# Fitting a minibinder to the charged and aromatic surface of ribosomal protein bL9

The chemical problem at this site on bL9, a large ribosomal subunit protein from Pseudomonadota, was its mixed character. Exposed aromatic rings called for nonpolar cover, while nearby lysines, arginines and asparagines needed polar partners or access to water. A 68-residue helical minibinder had to accommodate both.

Target sequence: MDIILLERINRLGQIGDIVSVKDGYARNFLLPKGKALRANEANKKFFETQRIKLEARNLECKNEAQKIAERLNGKSFIVVRSAGETGQLYGSVSTRDITDIITMDGFSIERNQIELNHPIKTIGLHPVTLNLHPEVQISVTIHVARSANEAQLQEEAKILTSVEATEIVQEQPLEENIG

Starting binder: SSAAELKREVMDRLIEEAFDMDDDERRSFAAEVMIQSLNRLPEDTDVTDFLDDLAEEFERRYRERRRQ

All structures and outcomes here were computed rather than measured, so real binding may differ.

In the starting model, the binder's first helix lay along the target's Arg111 to His118 stretch. Its second and third helices flanked target Phe29, and the loop between them met target Arg11. Each variant was built on the best design so far, called the baseline, and compared with it.

## D12Q and L41N

This pair gave a large predicted loss. Binder Asp12 had only grazed target His118, while the backbone of binder Leu41 had hydrogen-bonded to target Arg11. Asparagine keeps that backbone group but could have changed how the loop sat. The variant could not be placed reliably on the target, leaving the cause open.

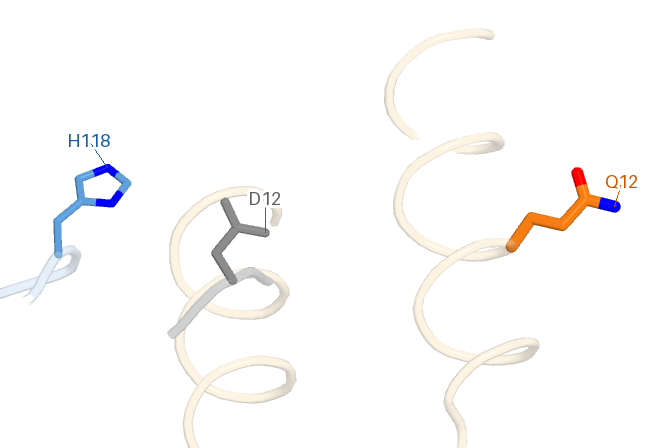
D12Q overlaid on the baseline pose near target His118, with the old side chain gray, the new one orange and target residues blue. Dashes in these pictures mark polar contacts in a single prediction; the discussion ignores those that don't recur across predictions.

## R13L and I35W

These substitutions were expected to hurt. Binder Arg13 had hydrogen-bonded to the backbone of target Arg111 and Ile114; leucine, which has no side-chain donor, rested against target Pro119 instead. Binder Trp35 kept isoleucine's contacts with target Ile9 and Lys35, reached Leu30 and hydrogen-bonded to Tyr25. Those additions may not have repaid the missing arginine bonds, or the bulky ring may itself have been a burden.

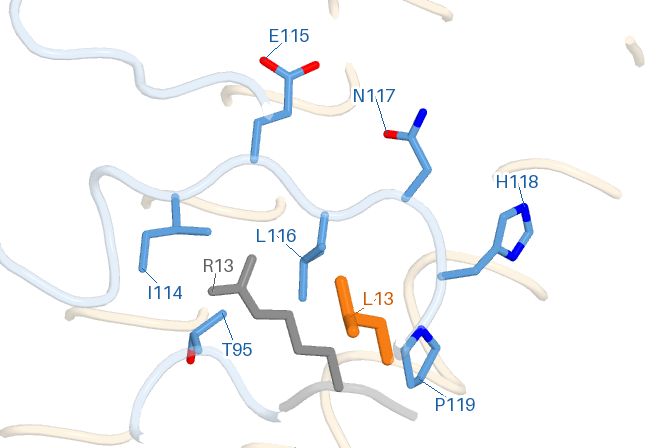
R13L beside target Thr95 and the Ile114 to Pro119 stretch.

## F29Y and Q36N

Together, F29Y and Q36N were predicted to stabilize the complex, and both entered the baseline. Binder Tyr29 lay against target Arg111 and Asn112 as phenylalanine had. The shorter binder Asn36 still hydrogen-bonded to the backbone of target Asn112 and touched Asn131, but withdrew from Glu115, which formed a salt bridge with binder Arg40. Shortening the amide may have made room for that pairing, though neither substitution was tested alone.

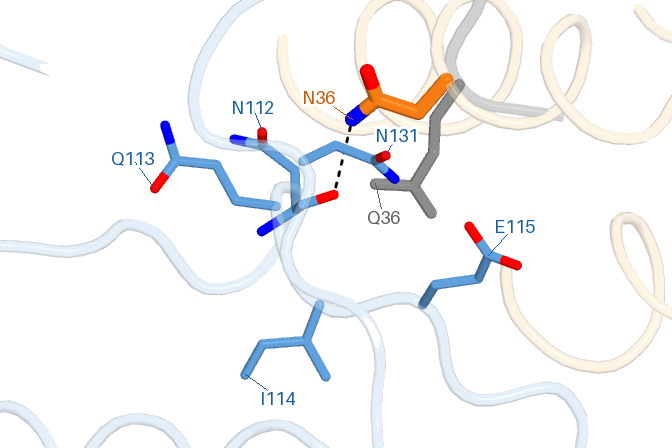
Q36N with target Asn112 to Glu115 and Asn131.

## S2A and V47A

The prediction for this variant was neutral, so the baseline stayed. Binder position 2 had no lasting target contact as either residue. Trimming binder Val47 kept its contact with target Arg11 but gave up Leu12, which binder Leu51 then touched, perhaps making up for the missing methyl groups.

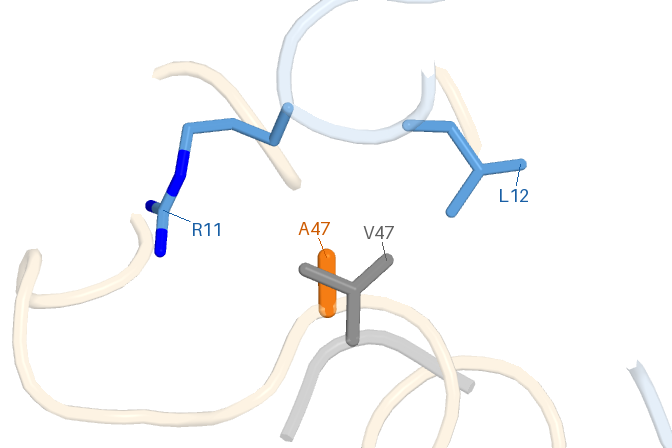
V47A next to target Arg11 and Leu12.

## E9A and D24E

Predicted affinity was essentially unchanged by E9A and D24E, and neither was kept. Binder Ala9 still met target Asn117 but no longer reached His118. Binder position 24 hydrogen-bonded to target Lys33 through its backbone, an interaction that survived the longer acid.

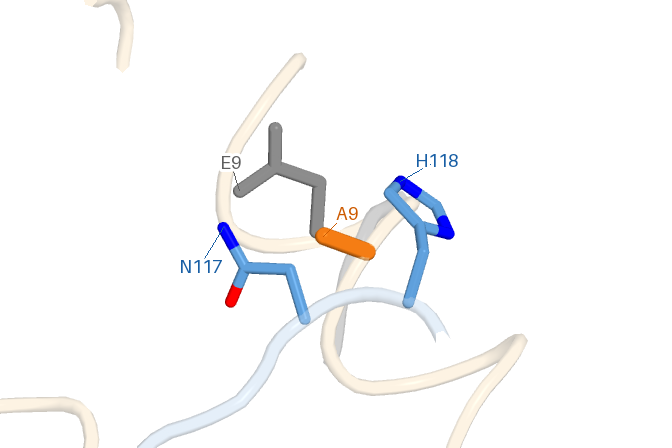
E9A near target Asn117 and His118.

## D24S and I35L

This combination was predicted to be deleterious. Binder Ser24 retained the backbone bond to target Lys33 but removed a negative charge near that lysine. Binder Leu35 added target Tyr25 to the existing Ile9 and Lys35 contacts, while binder Ala30 lost touch with target Phe29. Weaker charge complementarity or a shifted helix could have been responsible; the contacts did not settle it.

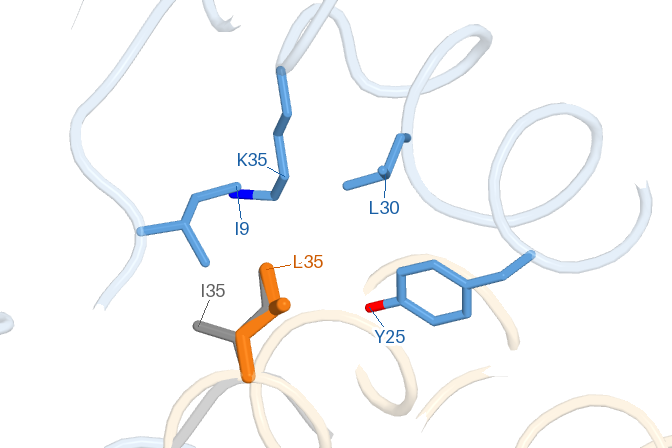
I35L among target Ile9, Tyr25, Leu30 and Lys35.

## I15L and I35P

I15L with I35P was expected to enhance affinity and became the baseline. Binder position 15 made no steady target contact before or after, and binder Pro35 only brushed target Ile9. Elsewhere, binder Ser28 gained a hydrogen bond to target Lys33, binder Ala31 reached target Lys35 and binder Asp52 reached target Val21, although binder Asn39 lost its bond to target Asn10.

Proline often bends a helix and might have reseated this one. Leu15 could also have contributed through the binder's own fold.

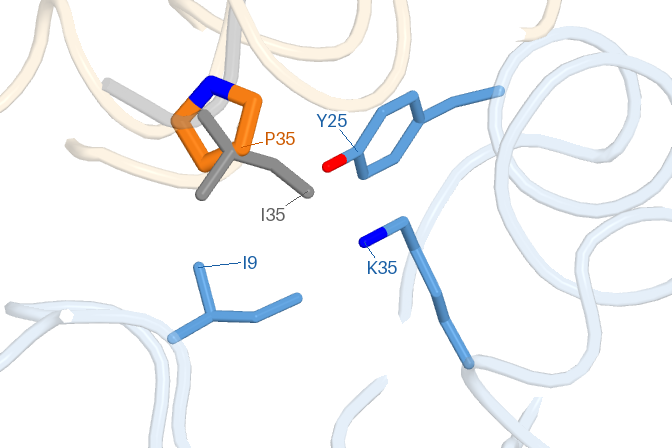
I35P with target Ile9, Tyr25 and Lys35.

## R27F and Y29L

A large predicted loss followed these substitutions. Binder Phe27 touched target Asn28 and Phe29, as arginine had, but without its charge. Binder Leu29 kept target Asn112 and lost Arg111, whose guanidinium group can interact favorably with a ring. The second helix also lost contacts with target Lys33 and Lys35, suggesting a disturbance beyond the two positions.

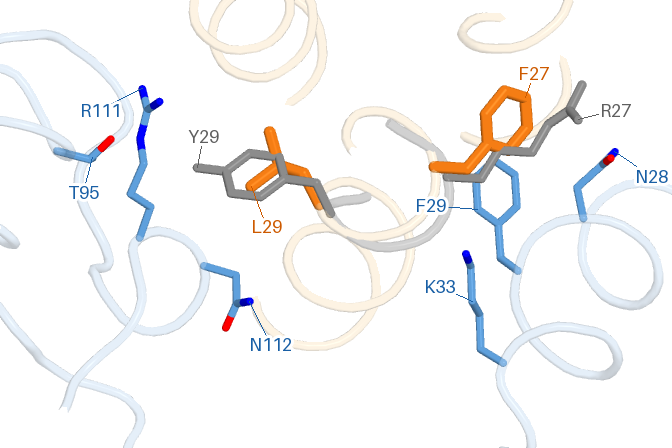
R27F and Y29L with target Asn28, Phe29, Lys33, Thr95, Arg111 and Asn112.

## Y29L and D52E

Paired with D52E, Y29L was predicted to be neutral, and the baseline held. Binder Leu29 again missed target Arg111, and binder Asn36 lost its bond to target Asn112. Binder Glu52 hydrogen-bonded to the backbone of target Gly24 and Tyr25, replacing aspartate's bond to the Lys22 backbone, and binder Asp49 formed a salt bridge with Lys22. Either these gains offset the leucine, or R27F had caused much of the previous loss.

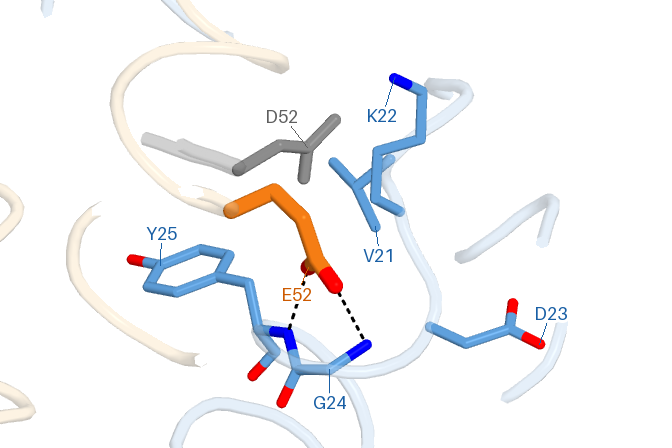
D52E alongside target Val21 to Tyr25.

## R13A and S28W

This variant was expected to reduce affinity sharply. Alanine could not supply binder Arg13's hydrogen bonds to the target's Arg111 and Ile114 backbone. Tryptophan put a large ring where binder Ser28 had offered a hydroxyl to target Lys33. No dependable binding pose emerged, and either change could have been the cause.

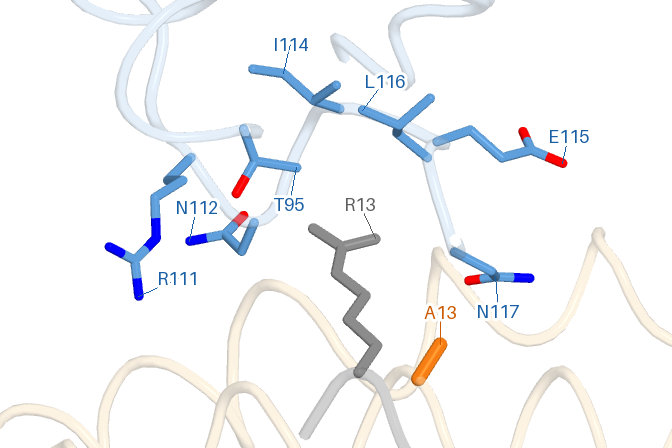
R13A overlaid on the baseline pose, with target Thr95, Arg111, Asn112 and Ile114 to Asn117.

## T45A and D52G

T45A and D52G produced a predicted gain and were carried forward. Binder position 45 only skimmed target Arg11 in either form. Binder Gly52 gave up aspartate's contact with target Val21 and its bond to the Lys22 backbone, staying only loosely near Lys22 and Tyr25.

Binder Asp49 formed a salt bridge with target Lys22, but it had also done so in the neutral D52E variant. The contacts therefore did not fully explain the gain.

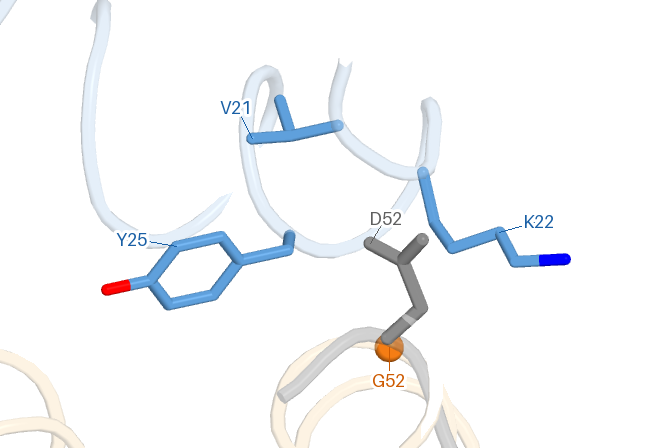
D52G near target Val21, Lys22 and Tyr25.

## E9L and D12P

These two were predicted to destabilize the complex severely, and the model found no convincing placement. Binder Glu9 had lain against target Asn117 and His118, while binder Asp12 had no steady contact. Since position 9 had tolerated alanine, suspicion fell more on proline, which could have broken the first helix just before binder Arg13. Leucine was not ruled out.

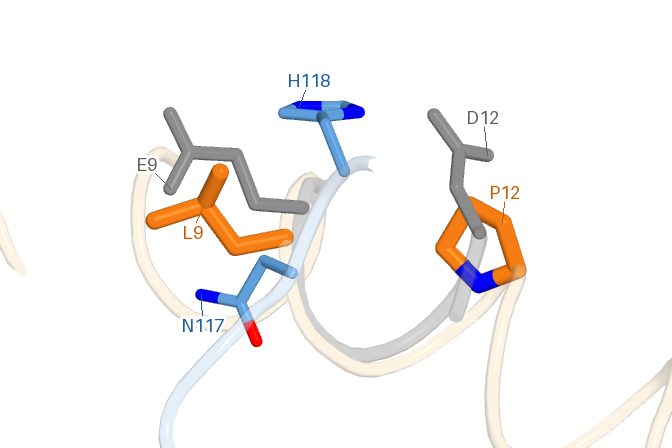
E9L and D12P overlaid on the baseline pose beside target Asn117 and His118.

## R40E and L51Q

R40E with L51Q was expected to hurt badly. Binder Arg40 had rested against target Glu115, so reversing its charge risked repulsion. Glutamine replaced the nonpolar surface that binder Leu51 had presented to target Tyr25. Both were plausible liabilities, but the pose was too uncertain to reveal new contacts.

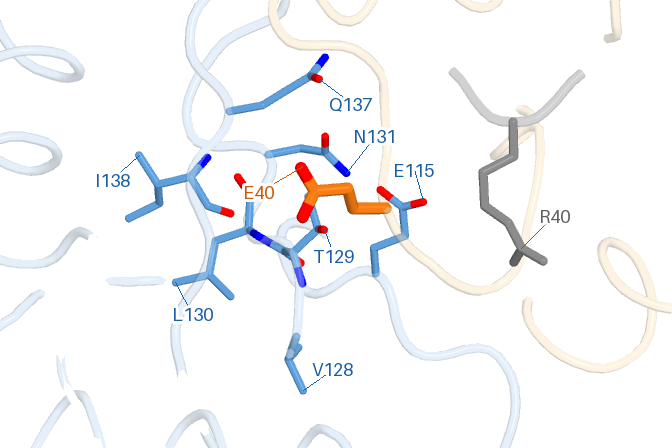
R40E overlaid on the baseline pose, with target Glu115, Val128 to Asn131, Gln137 and Ile138.

## A30V and G52K

The predicted loss from this pair was large, with no trustworthy pose. Binder Ala30 had sat against target Phe29, where a branched valine may not have fitted. Binder Lys52 would have brought positive charge close to target Lys22. Length alone seemed a weaker explanation there, because glutamate had been accommodated.

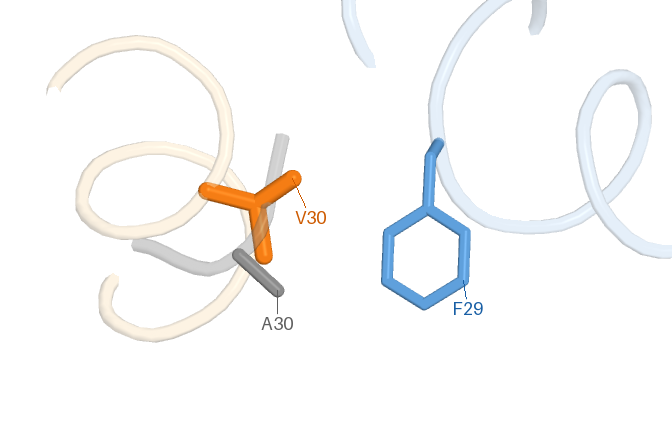
A30V overlaid on the baseline pose next to target Phe29.

## Y29L and L51A

Combining Y29L with L51A was predicted to be strongly deleterious, and the binding position became uncertain. Binder Tyr29 had covered target Arg111 and Asn112, and binder Leu51 had covered target Tyr25. Leu29 had been tolerated once, which pointed toward the truncated position 51, though that earlier tolerance might have depended on binder Glu52.

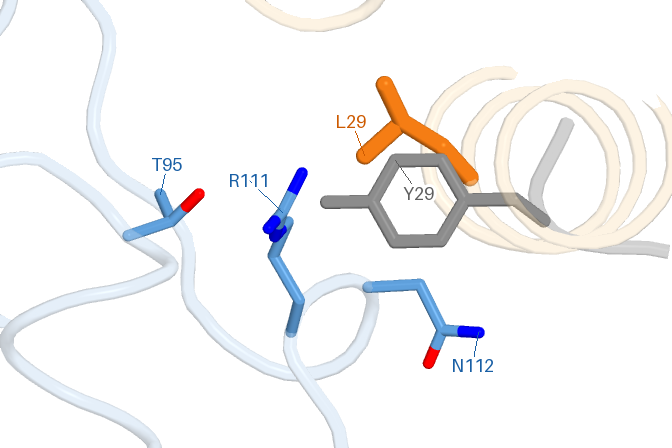
Y29L with target Thr95, Arg111 and Asn112.

## L41I and G52S

Despite their modest chemistry, L41I and G52S were expected to reduce affinity greatly. Binder Leu41 had both touched target Arg11 and hydrogen-bonded to it through the backbone, whereas isoleucine scarcely reached it. Binder Ser52 met target Lys22, and contacts with target His118, Arg111 and Asn28 were lost elsewhere. Branching next to the backbone may have distorted the loop, although serine's share was unknown.

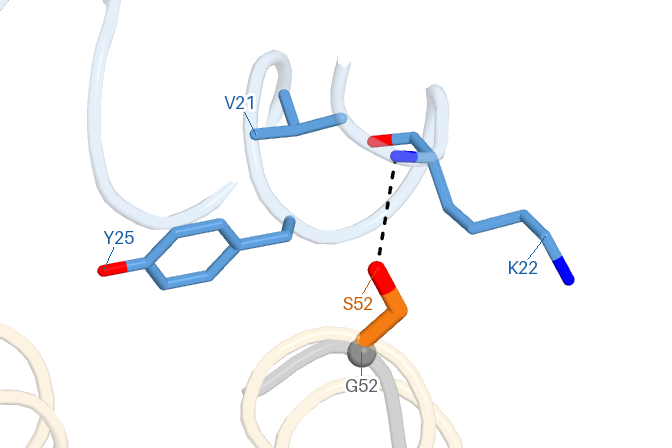
G52S beside target Val21, Lys22 and Tyr25.

## L38Q and L41A

This variant brought a large predicted loss and could not be positioned reliably. Binder Leu38 and Leu41 had each lain against target Arg11 and hydrogen-bonded to it through their backbones. Making one polar and shortening the other may have removed the nonpolar support that oriented those backbone groups.

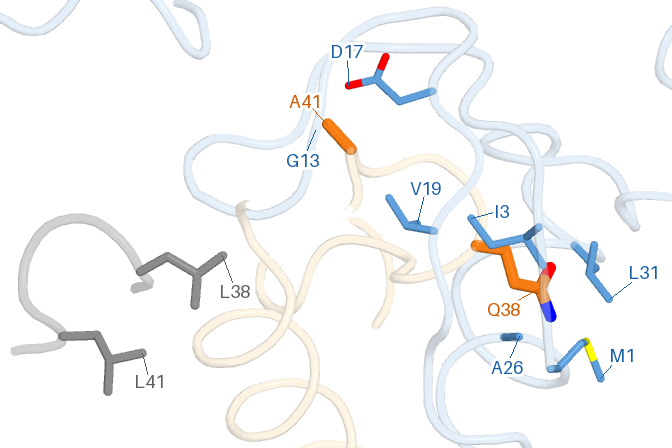
L38Q and L41A overlaid on the baseline pose, with target Met1, Ile3, Gly13, Asp17, Val19, Ala26 and Leu31.

## The resulting design

The best design carried I15L, F29Y, I35P, Q36N, T45A and D52G. Together they gave a large predicted gain over the starting binder, with a confidently modelled interface.

Final binder: SSAAELKREVMDRLLEEAFDMDDDERRSYAAEVMPNSLNRLPEDADVTDFLGDLAEEFERRYRERRRQ

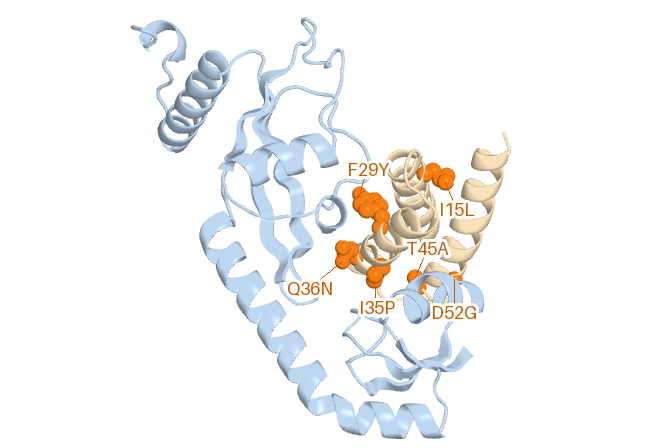
The final complex, with the target pale blue, the binder pale orange and side chains that differ from the start as orange spheres.

## What this target wants from a binder

Because substitutions came in pairs, these preferences were inferences. The predictions favored keeping binder Leu38 and Leu41 around target Arg11, and binder Leu51 against target Tyr25. Every variant that altered one of these leucines had a large predicted loss. Target Phe29 was enclosed by the binder's small Ala30 and Ala31, along with Arg27, Met34, Ala55 and Phe58.

On the polar side, the predictions favored binder Arg13 donating to the target backbone at Arg111 and Ile114, an aromatic residue at binder position 29 beside target Arg111, and a short amide at position 36 beside target Asn112. Binder Arg40 suited target Glu115 and binder Ser28 suited target Lys33. Binder acids at positions 17, 24, 32 and 49 paired with target Arg111, Lys33, Lys35 and Lys22, respectively.

Binder Pro35 and Gly52 appeared in improved variants despite making little contact, so more contact was not always a predicted gain. The changes to avoid were those that removed the leucines or Arg13, added bulk at binder positions 28 or 30, set like charges against target Glu115 or Lys22, or put proline at binder position 12.